Client: The target is a transcriptional regulator with an XRE-family HTH domain, from Actinomycetota: MATARPTPMAVNRALAQAGTHLATWRRLQQLTSEQVADRAGVSRTTLHRLESGAGASLENTLRVARALGVMDLLVASIDPYNSDVGRLRADEELPQRVRRPAQPRRQTGAES

The starting minibinder is: SDDDDSDEIEAIILLKFFAALAKGLADVLRRRKASSSDSSSSSDSDSLSKQIASAEESAESMEKAAEEIAFSSS

Consultant: Every structure and outcome here is a computed view of the interface rather than a laboratory measurement.

Client: With the starting design as the reference, what do the binder mutations Ala20 to Ser and Leu21 to Val do?

Consultant: Ala20 grazes target Leu73, Leu74 and Ser77; Leu21 rests against target Leu22 and Leu74, its backbone hydrogen-bonded to Trp25. The variant is a poorer predicted binder. Val21 meets target Trp25 and Val70 but loses both leucines and the bond, suggesting that valine is too short.

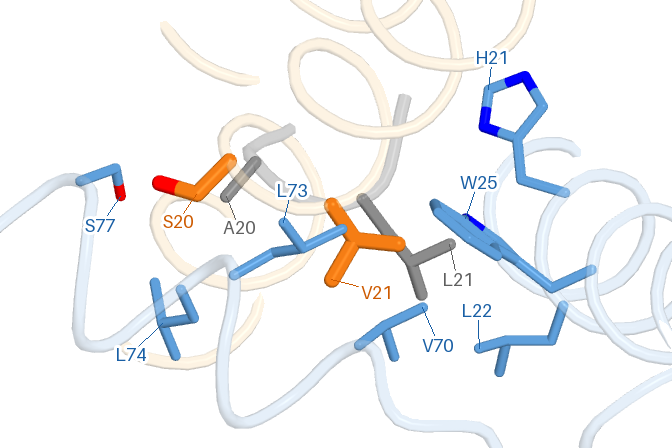
Leu21 to Val and Ala20 to Ser near target Leu22, Trp25 and Leu74, with old side chains gray, new ones orange and target residues blue. Each close-up shows one of several predicted models, with close polar atoms joined by dashes; the text goes by what most predictions agree on, which may be fewer bonds.

Client: What about Ile13 to Ser with Ala65 to Val?

Consultant: Ile13, in the binder's first helix, contacts target Leu58 and Ile78; Ala65, in its second, skims target Ala10 and Val11. This gives a far poorer predicted binder, with no reliable placement. Losing isoleucine's nonpolar surface or crowding position 65 could be responsible.

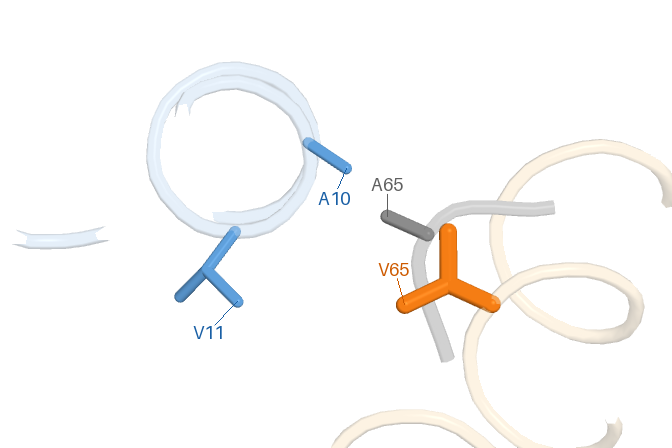
Ala65 to Val beside target Ala10 and Val11.

Client: And Leu14 to Gln, Gly24 to Ala and Met62 to Leu?

Consultant: On the target, Leu14 touches Ala56, Leu58 and Thr61, Gly24 brushes Trp25 and Leu73, and Met62 covers Ala14, Gln17 and Ala18. Predicted binding is about the same, so the reference stays. Gln14 hydrogen-bonds to target Thr61 and the Ala56 backbone, while binder Glu10 loses its bond to target Leu58. Gains and losses may cancel.

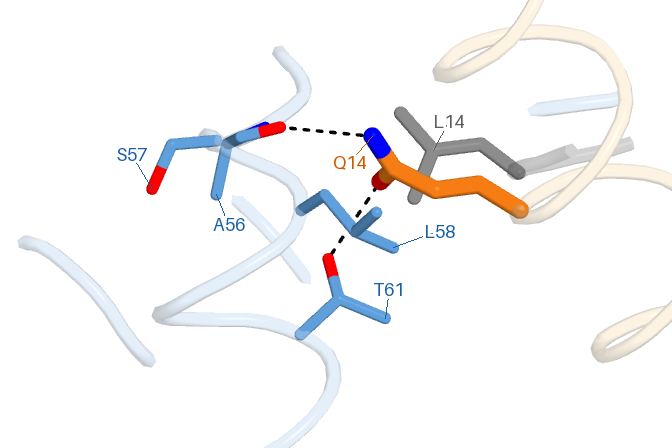
Leu14 to Gln with target Ala56, Leu58 and Thr61.

Client: How do Ile13 to Lys, Ser58 to Asp and Ala65 to Met fare?

Consultant: Ile13 leans on target Leu58 and Ile78; Ser58 grazes target Gln17 and His21, and Ala65 target Ala10 and Val11. The result is a far poorer predicted binder whose position is uncertain. A charge against nonpolar residues is one possible cause among the three changes.

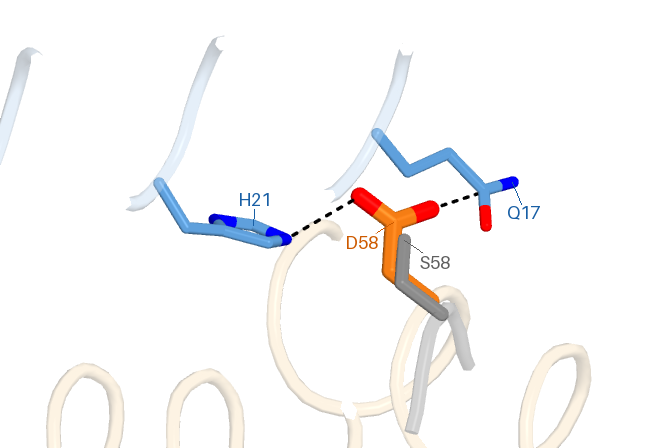
Ser58 to Asp near target Gln17 and His21.

Client: This step pairs Phe18 to Ala with Met62 to Phe. What happens?

Consultant: Phe18 sits against target Leu15, Ala18 and Thr61, and Met62 against target Ala14, Gln17 and Ala18. The pair makes a better predicted binder and becomes the reference. Both new residues touch target Ala14, with Phe62 also covering Arg13 and Gln17, while binder Leu14 moves to target Leu15. Shifting bulk between the binder's helices may improve the fit.

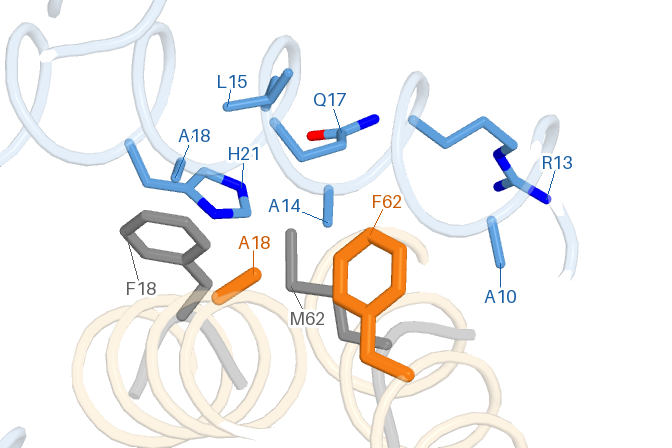
Met62 to Phe and Phe18 to Ala around target Arg13, Ala14 and Gln17.

Client: What of Phe17 to Ile, Ser58 to Thr and Phe71 to Glu?

Consultant: Phe17 nestles among target Leu58, Leu62, Leu74 and Ile78, Ser58 brushes target Gln17, and Phe71 has no lasting contact. This is a poorer predicted binder. Thr58 engages target Gln17 and His21, but Ile17 keeps only Leu74, probably underfilling that hydrophobic patch.

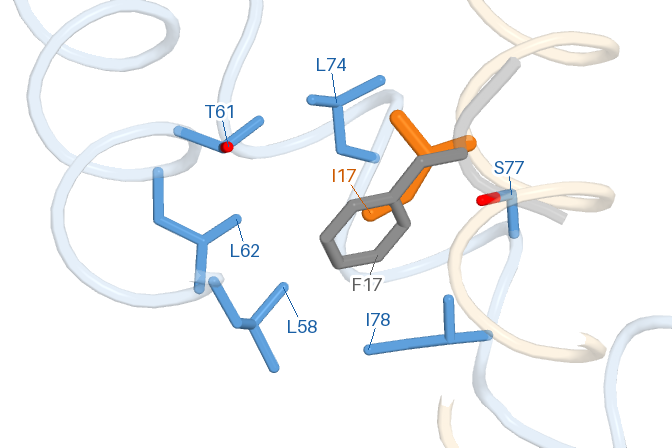
Phe17 to Ile among target Leu58, Leu62, Leu74 and Ile78.

Client: And Leu14 to Tyr, Leu21 to Lys and Val28 to Phe?

Consultant: Leu14 contacts target Ala14 and Leu15, Leu21 target Ala18, Leu22 and Leu74, and Val28 target Trp25. A far poorer predicted binder results, without a dependable bound structure. Burying lysine is probably costly, though either new ring might also clash.

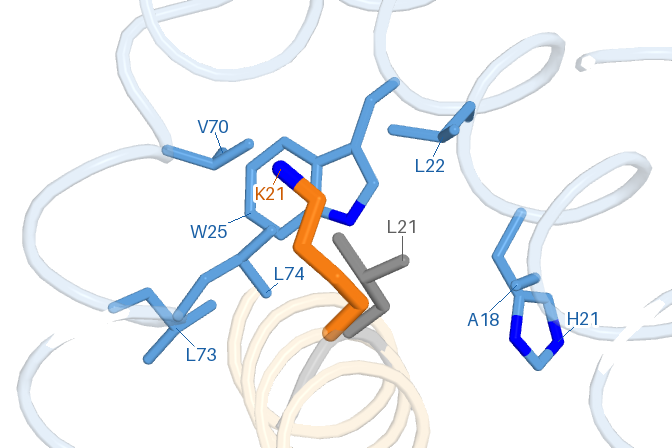
Leu21 to Lys, overlaid on the earlier pose, near target Leu22, Trp25 and Leu74.

Client: What follows from Phe17 to Met, Phe62 to Glu and Phe71 to Trp?

Consultant: Phe17 occupies the patch around target Leu74, Phe62 spans target Arg13, Ala14 and Gln17, and Phe71 lacks a partner. It is a comparable predicted binder, and the reference holds. The binder shifts, with Met17 retaining target Leu74 and Ile78 and Glu62 hydrogen-bonding to target His21. That bond may offset reduced packing.

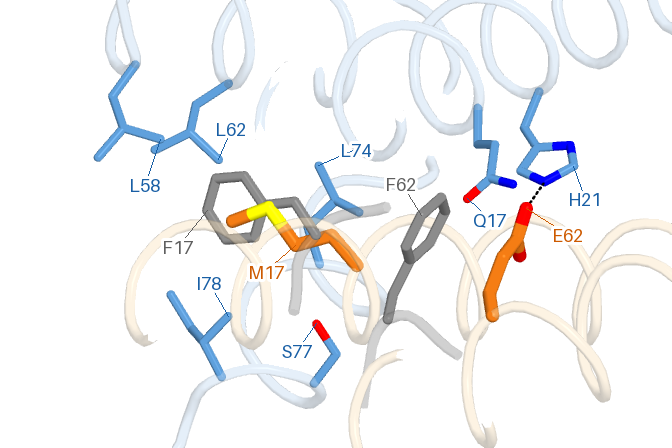
Phe17 to Met and Phe62 to Glu with target Gln17, His21, Leu74 and Ile78.

Client: Suppose Phe62 to Glu comes with Glu10 to Val and Ser72 to Ala?

Consultant: Only Phe62 starts with steady contacts, on target Arg13, Ala14 and Gln17. This combination is a better predicted binder and is carried forward. In a shifted pose, Glu62 again bonds to target His21, Val10 meets target Val11, and binder Ala11 reaches target Ala10 and Val11. Adding valine's nonpolar contact while keeping Phe17 may explain the difference from the previous step, though no mutation is isolated.

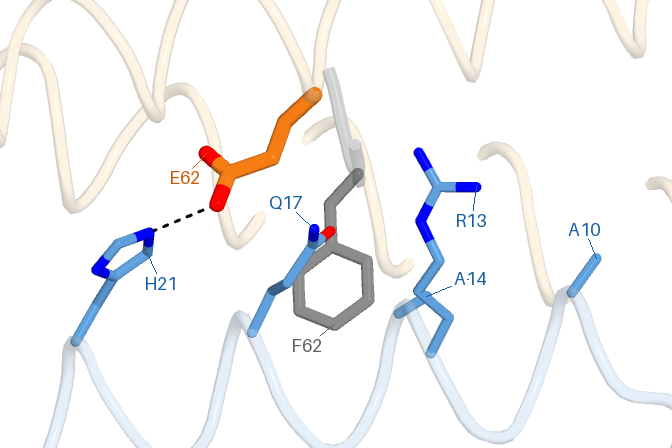
Phe62 to Glu beside target Gln17 and His21.

Client: How about Lys50 to Arg and Gln51 to Met?

Consultant: Neither second-helix residue steadily touches the target. Predicted binding is essentially unchanged, and the reference stays. The replacements also find no partner, which probably explains it.

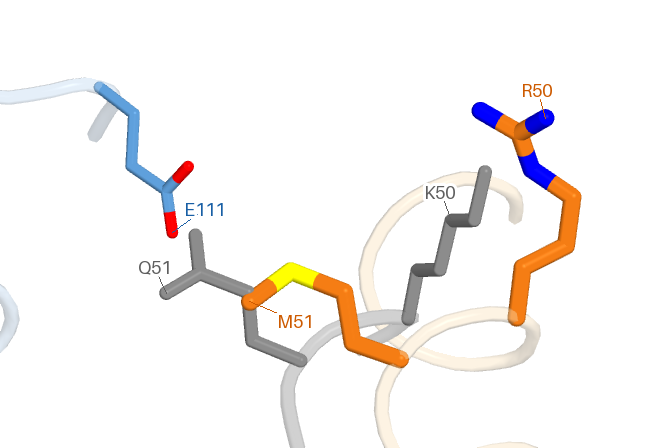
Gln51 to Met and Lys50 to Arg with target Glu111.

Client: And Gly24 to Leu, Leu25 to Trp and Ile69 to Tyr?

Consultant: Gly24 skims target Trp25 and Leu73, Leu25 lies across target His21, Thr24 and Trp25, and Ile69 grazes target Ala10. Together they yield a far poorer predicted binder. All three larger residues make contacts, but the binder moves, separating Phe17 from target Ile78 and breaking Leu21's backbone bond. The bulk seems to displace existing interactions.

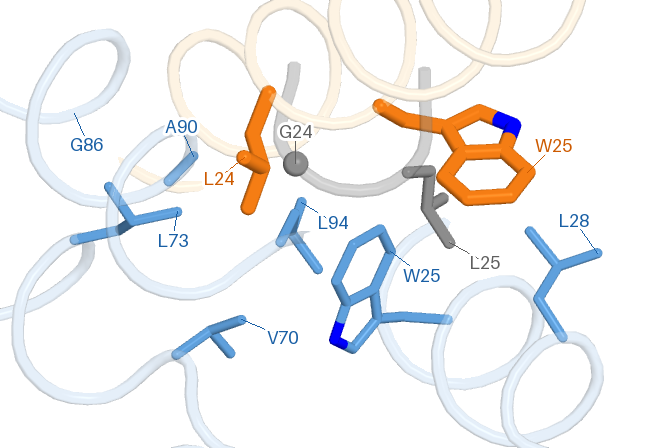
Leu25 to Trp and Gly24 to Leu near target Trp25, Leu28 and Leu73.

Client: What do Ile13 to Asn, Phe17 to Asn and Ser61 to Thr do?

Consultant: Ile13 and Phe17 share target Ile78, Phe17 adds target Leu74, and Ser61 brushes target Arg13. The design is a far poorer predicted binder and cannot be placed reliably. Polar amides probably suit this oily surface badly.

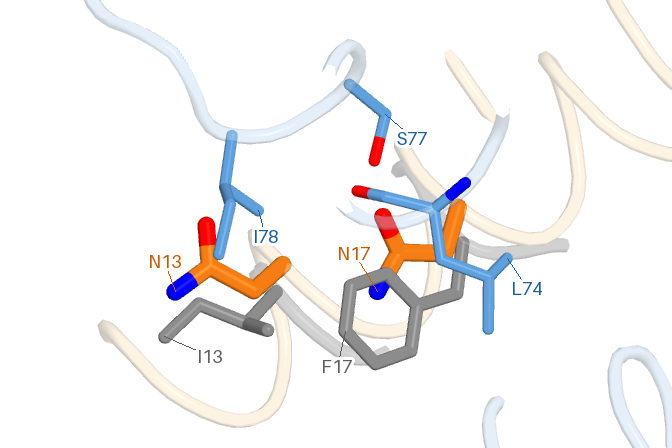
Phe17 to Asn and Ile13 to Asn, overlaid on the earlier pose, by target Leu74 and Ile78.

Client: What about Lys16 to Ile, Ala18 to Asn and Glu62 to Met?

Consultant: Lys16 touches target Ser77, binder Ala18 fits against target Gln17 and Ala18, and Glu62 bonds to target His21. This step produces a far poorer predicted binder with no trustworthy pose. Asparagine may crowd a tight spot, and methionine would give up glutamate's hydrogen bond.

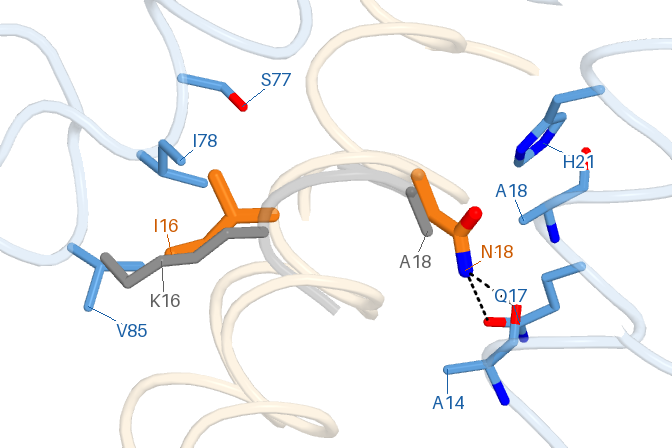
Ala18 to Asn and Lys16 to Ile near target Gln17, Ala18 and Ser77.

Client: And Asp4 to Leu, Ser36 to Leu and Ser45 to Ile?

Consultant: Asp4, in a loop, just reaches target Arg5; the two helical serines have no steady contact. The variant is a better predicted binder and the new reference. None of the replacements consistently touches the target, so contacts do not explain the gain.

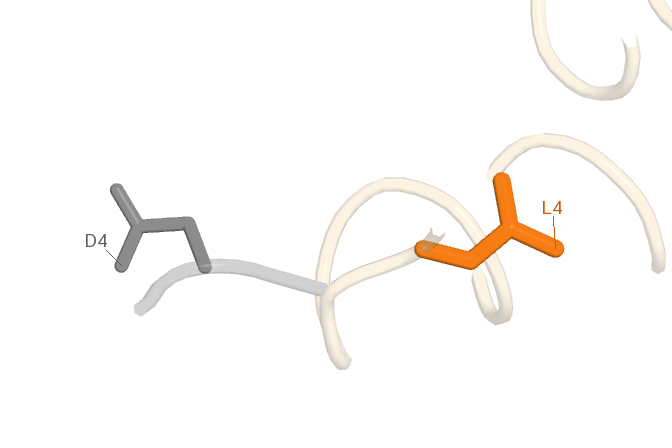
Asp4 to Leu, with the old binder overlaid on the new pose and no target residue close enough to draw.

Client: How does Gly24 to Asn with Ser58 to Leu turn out?

Consultant: Gly24 lightly touches target Trp25 and Leu73, as Ser58 does target His21. It is a poorer predicted binder. Asn24 hydrogen-bonds to the backbone of target Gly86 and Leu88, but the pose changes, taking Phe17 off target Ile78 and Leu21 off target Leu74. The new bonds apparently fail to repay that loss.

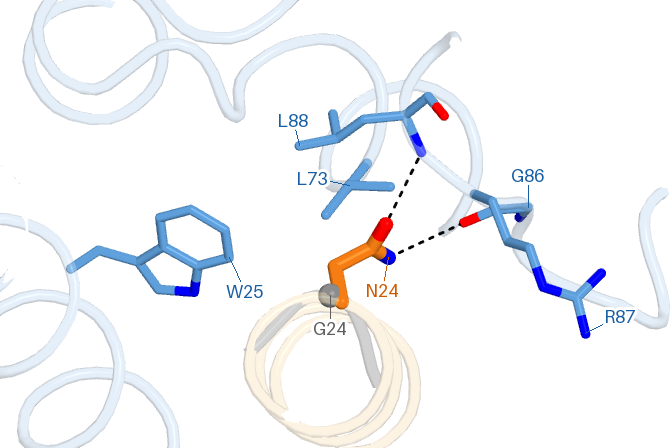
Asn24 from Gly24 to Asn, with the old binder overlaid on the new pose, near target Trp25, Gly86 and Leu88.

Client: And Ala22 to Ile with Arg32 to Gln?

Consultant: Ala22 rests on target His21, and Arg32 on target Leu28. These mutations make a far poorer predicted binder. Ile22 still meets His21, but Gln32 hardly reaches Leu28, and the binder shifts, pulling Val10 off target Val11. A branched side chain at 22 may wedge the helices apart, though shortening residue 32 could also matter.

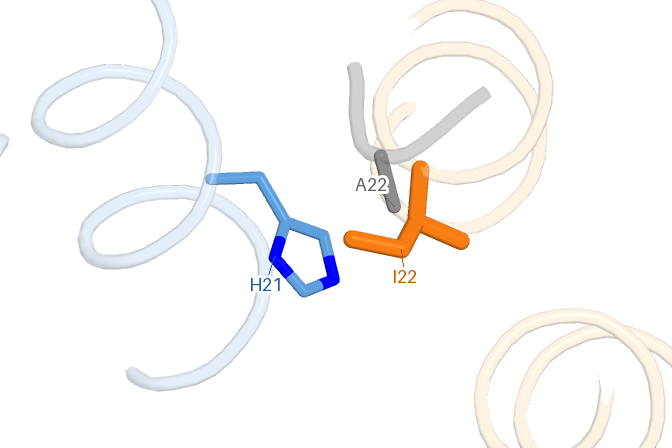
Ala22 to Ile beside target His21.

Client: What comes of Ala22 to Leu, Leu25 to His and Glu62 to Asp?

Consultant: All three original residues contact target His21, with Leu25 also on target Thr24 and Trp25, and Glu62 on Gln17. The outcome is a far poorer predicted binder, its placement unresolved. Changing size, polarity and reach together probably spoils the fit around that histidine.

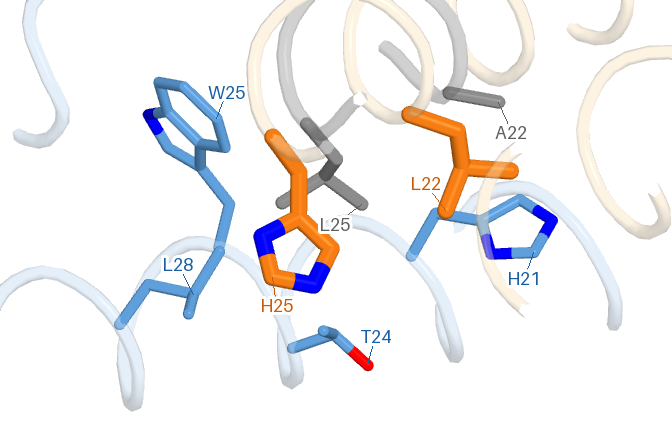
Leu25 to His and Ala22 to Leu with target His21, Thr24 and Trp25.

Client: What about Ile13 to Arg, Leu14 to Met and Leu15 to Ala?

Consultant: Ile13 meets target Ile78, both leucines touch target Ala14, and Leu14 also reaches target Leu15. This is a far poorer predicted binder. Arg13 and Met14 keep the same partners, while Ala15 only grazes Ala14. Such modest contact changes explain little, although charge beside target Ile78 may be costly.

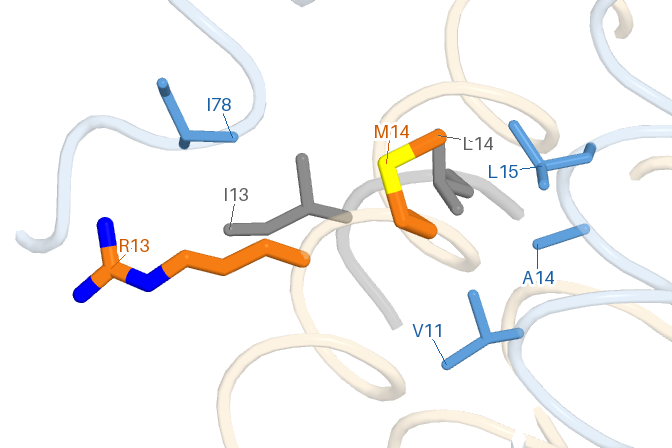
Leu14 to Met and Ile13 to Arg near target Ala14, Leu15 and Ile78.

Client: And Lys16 to His with Phe17 to Leu?

Consultant: Both original residues lie against target Ile78, and Phe17 also against Leu74. The pair gives a far poorer predicted binder. The pose shifts, leaving His16 brushing target Ser77 and Leu17 on target Leu74 alone. Losing their hold on Ile78 is a likely reason.

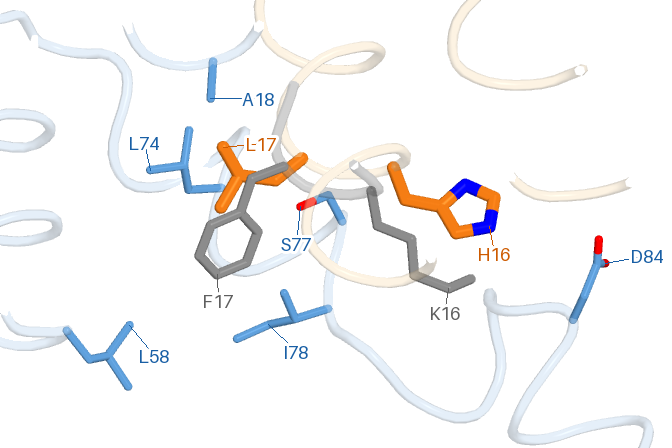
Phe17 to Leu and Lys16 to His near target Leu74, Ser77 and Ile78.

Client: Which design is best overall?

Consultant: The reference from step 14 is a far better predicted binder than the start, with a confidently modelled interface. It carries Asp4 to Leu, Glu10 to Val, Phe18 to Ala, Ser36 to Leu, Ser45 to Ile, Met62 to Glu (by way of Phe) and Ser72 to Ala.

Its sequence is: SDDLDSDEIVAIILLKFAAALAKGLADVLRRRKASLSDSSSSSDIDSLSKQIASAEESAESEEKAAEEIAFASS

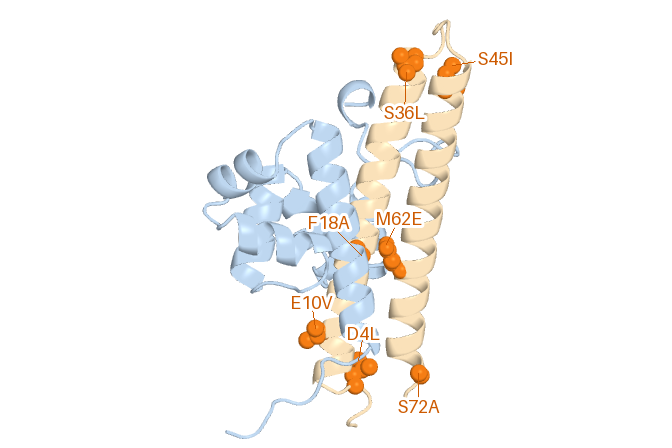
The final complex, with the target pale blue, the binder pale orange and side chains that differ from the start as orange spheres.

Client: So what does this target want from a binder?

Consultant: The predictions favor a largely nonpolar face on the first helix: Val10 on target Val11, Leu14 and Leu15 around target Ala14, Ile13 on target Ile78, and Leu21, Leu25 and Val28 around target Trp25. Position 17 does best spanning target Leu74 and Ile78, as phenylalanine and methionine can. From the second helix, Glu62 supplies a hydrogen bond to target His21.

They also favor small residues between the large ones: alanine at binder positions 18 and 22, and glycine or perhaps alanine at 24. Because mutations come in groups, these individual preferences are inferences. The predictions argue against polar or charged residues at 13, 17 and 21, shorter side chains at 17 and 21, and bulk at 22, 24 or 25, even when it adds contacts.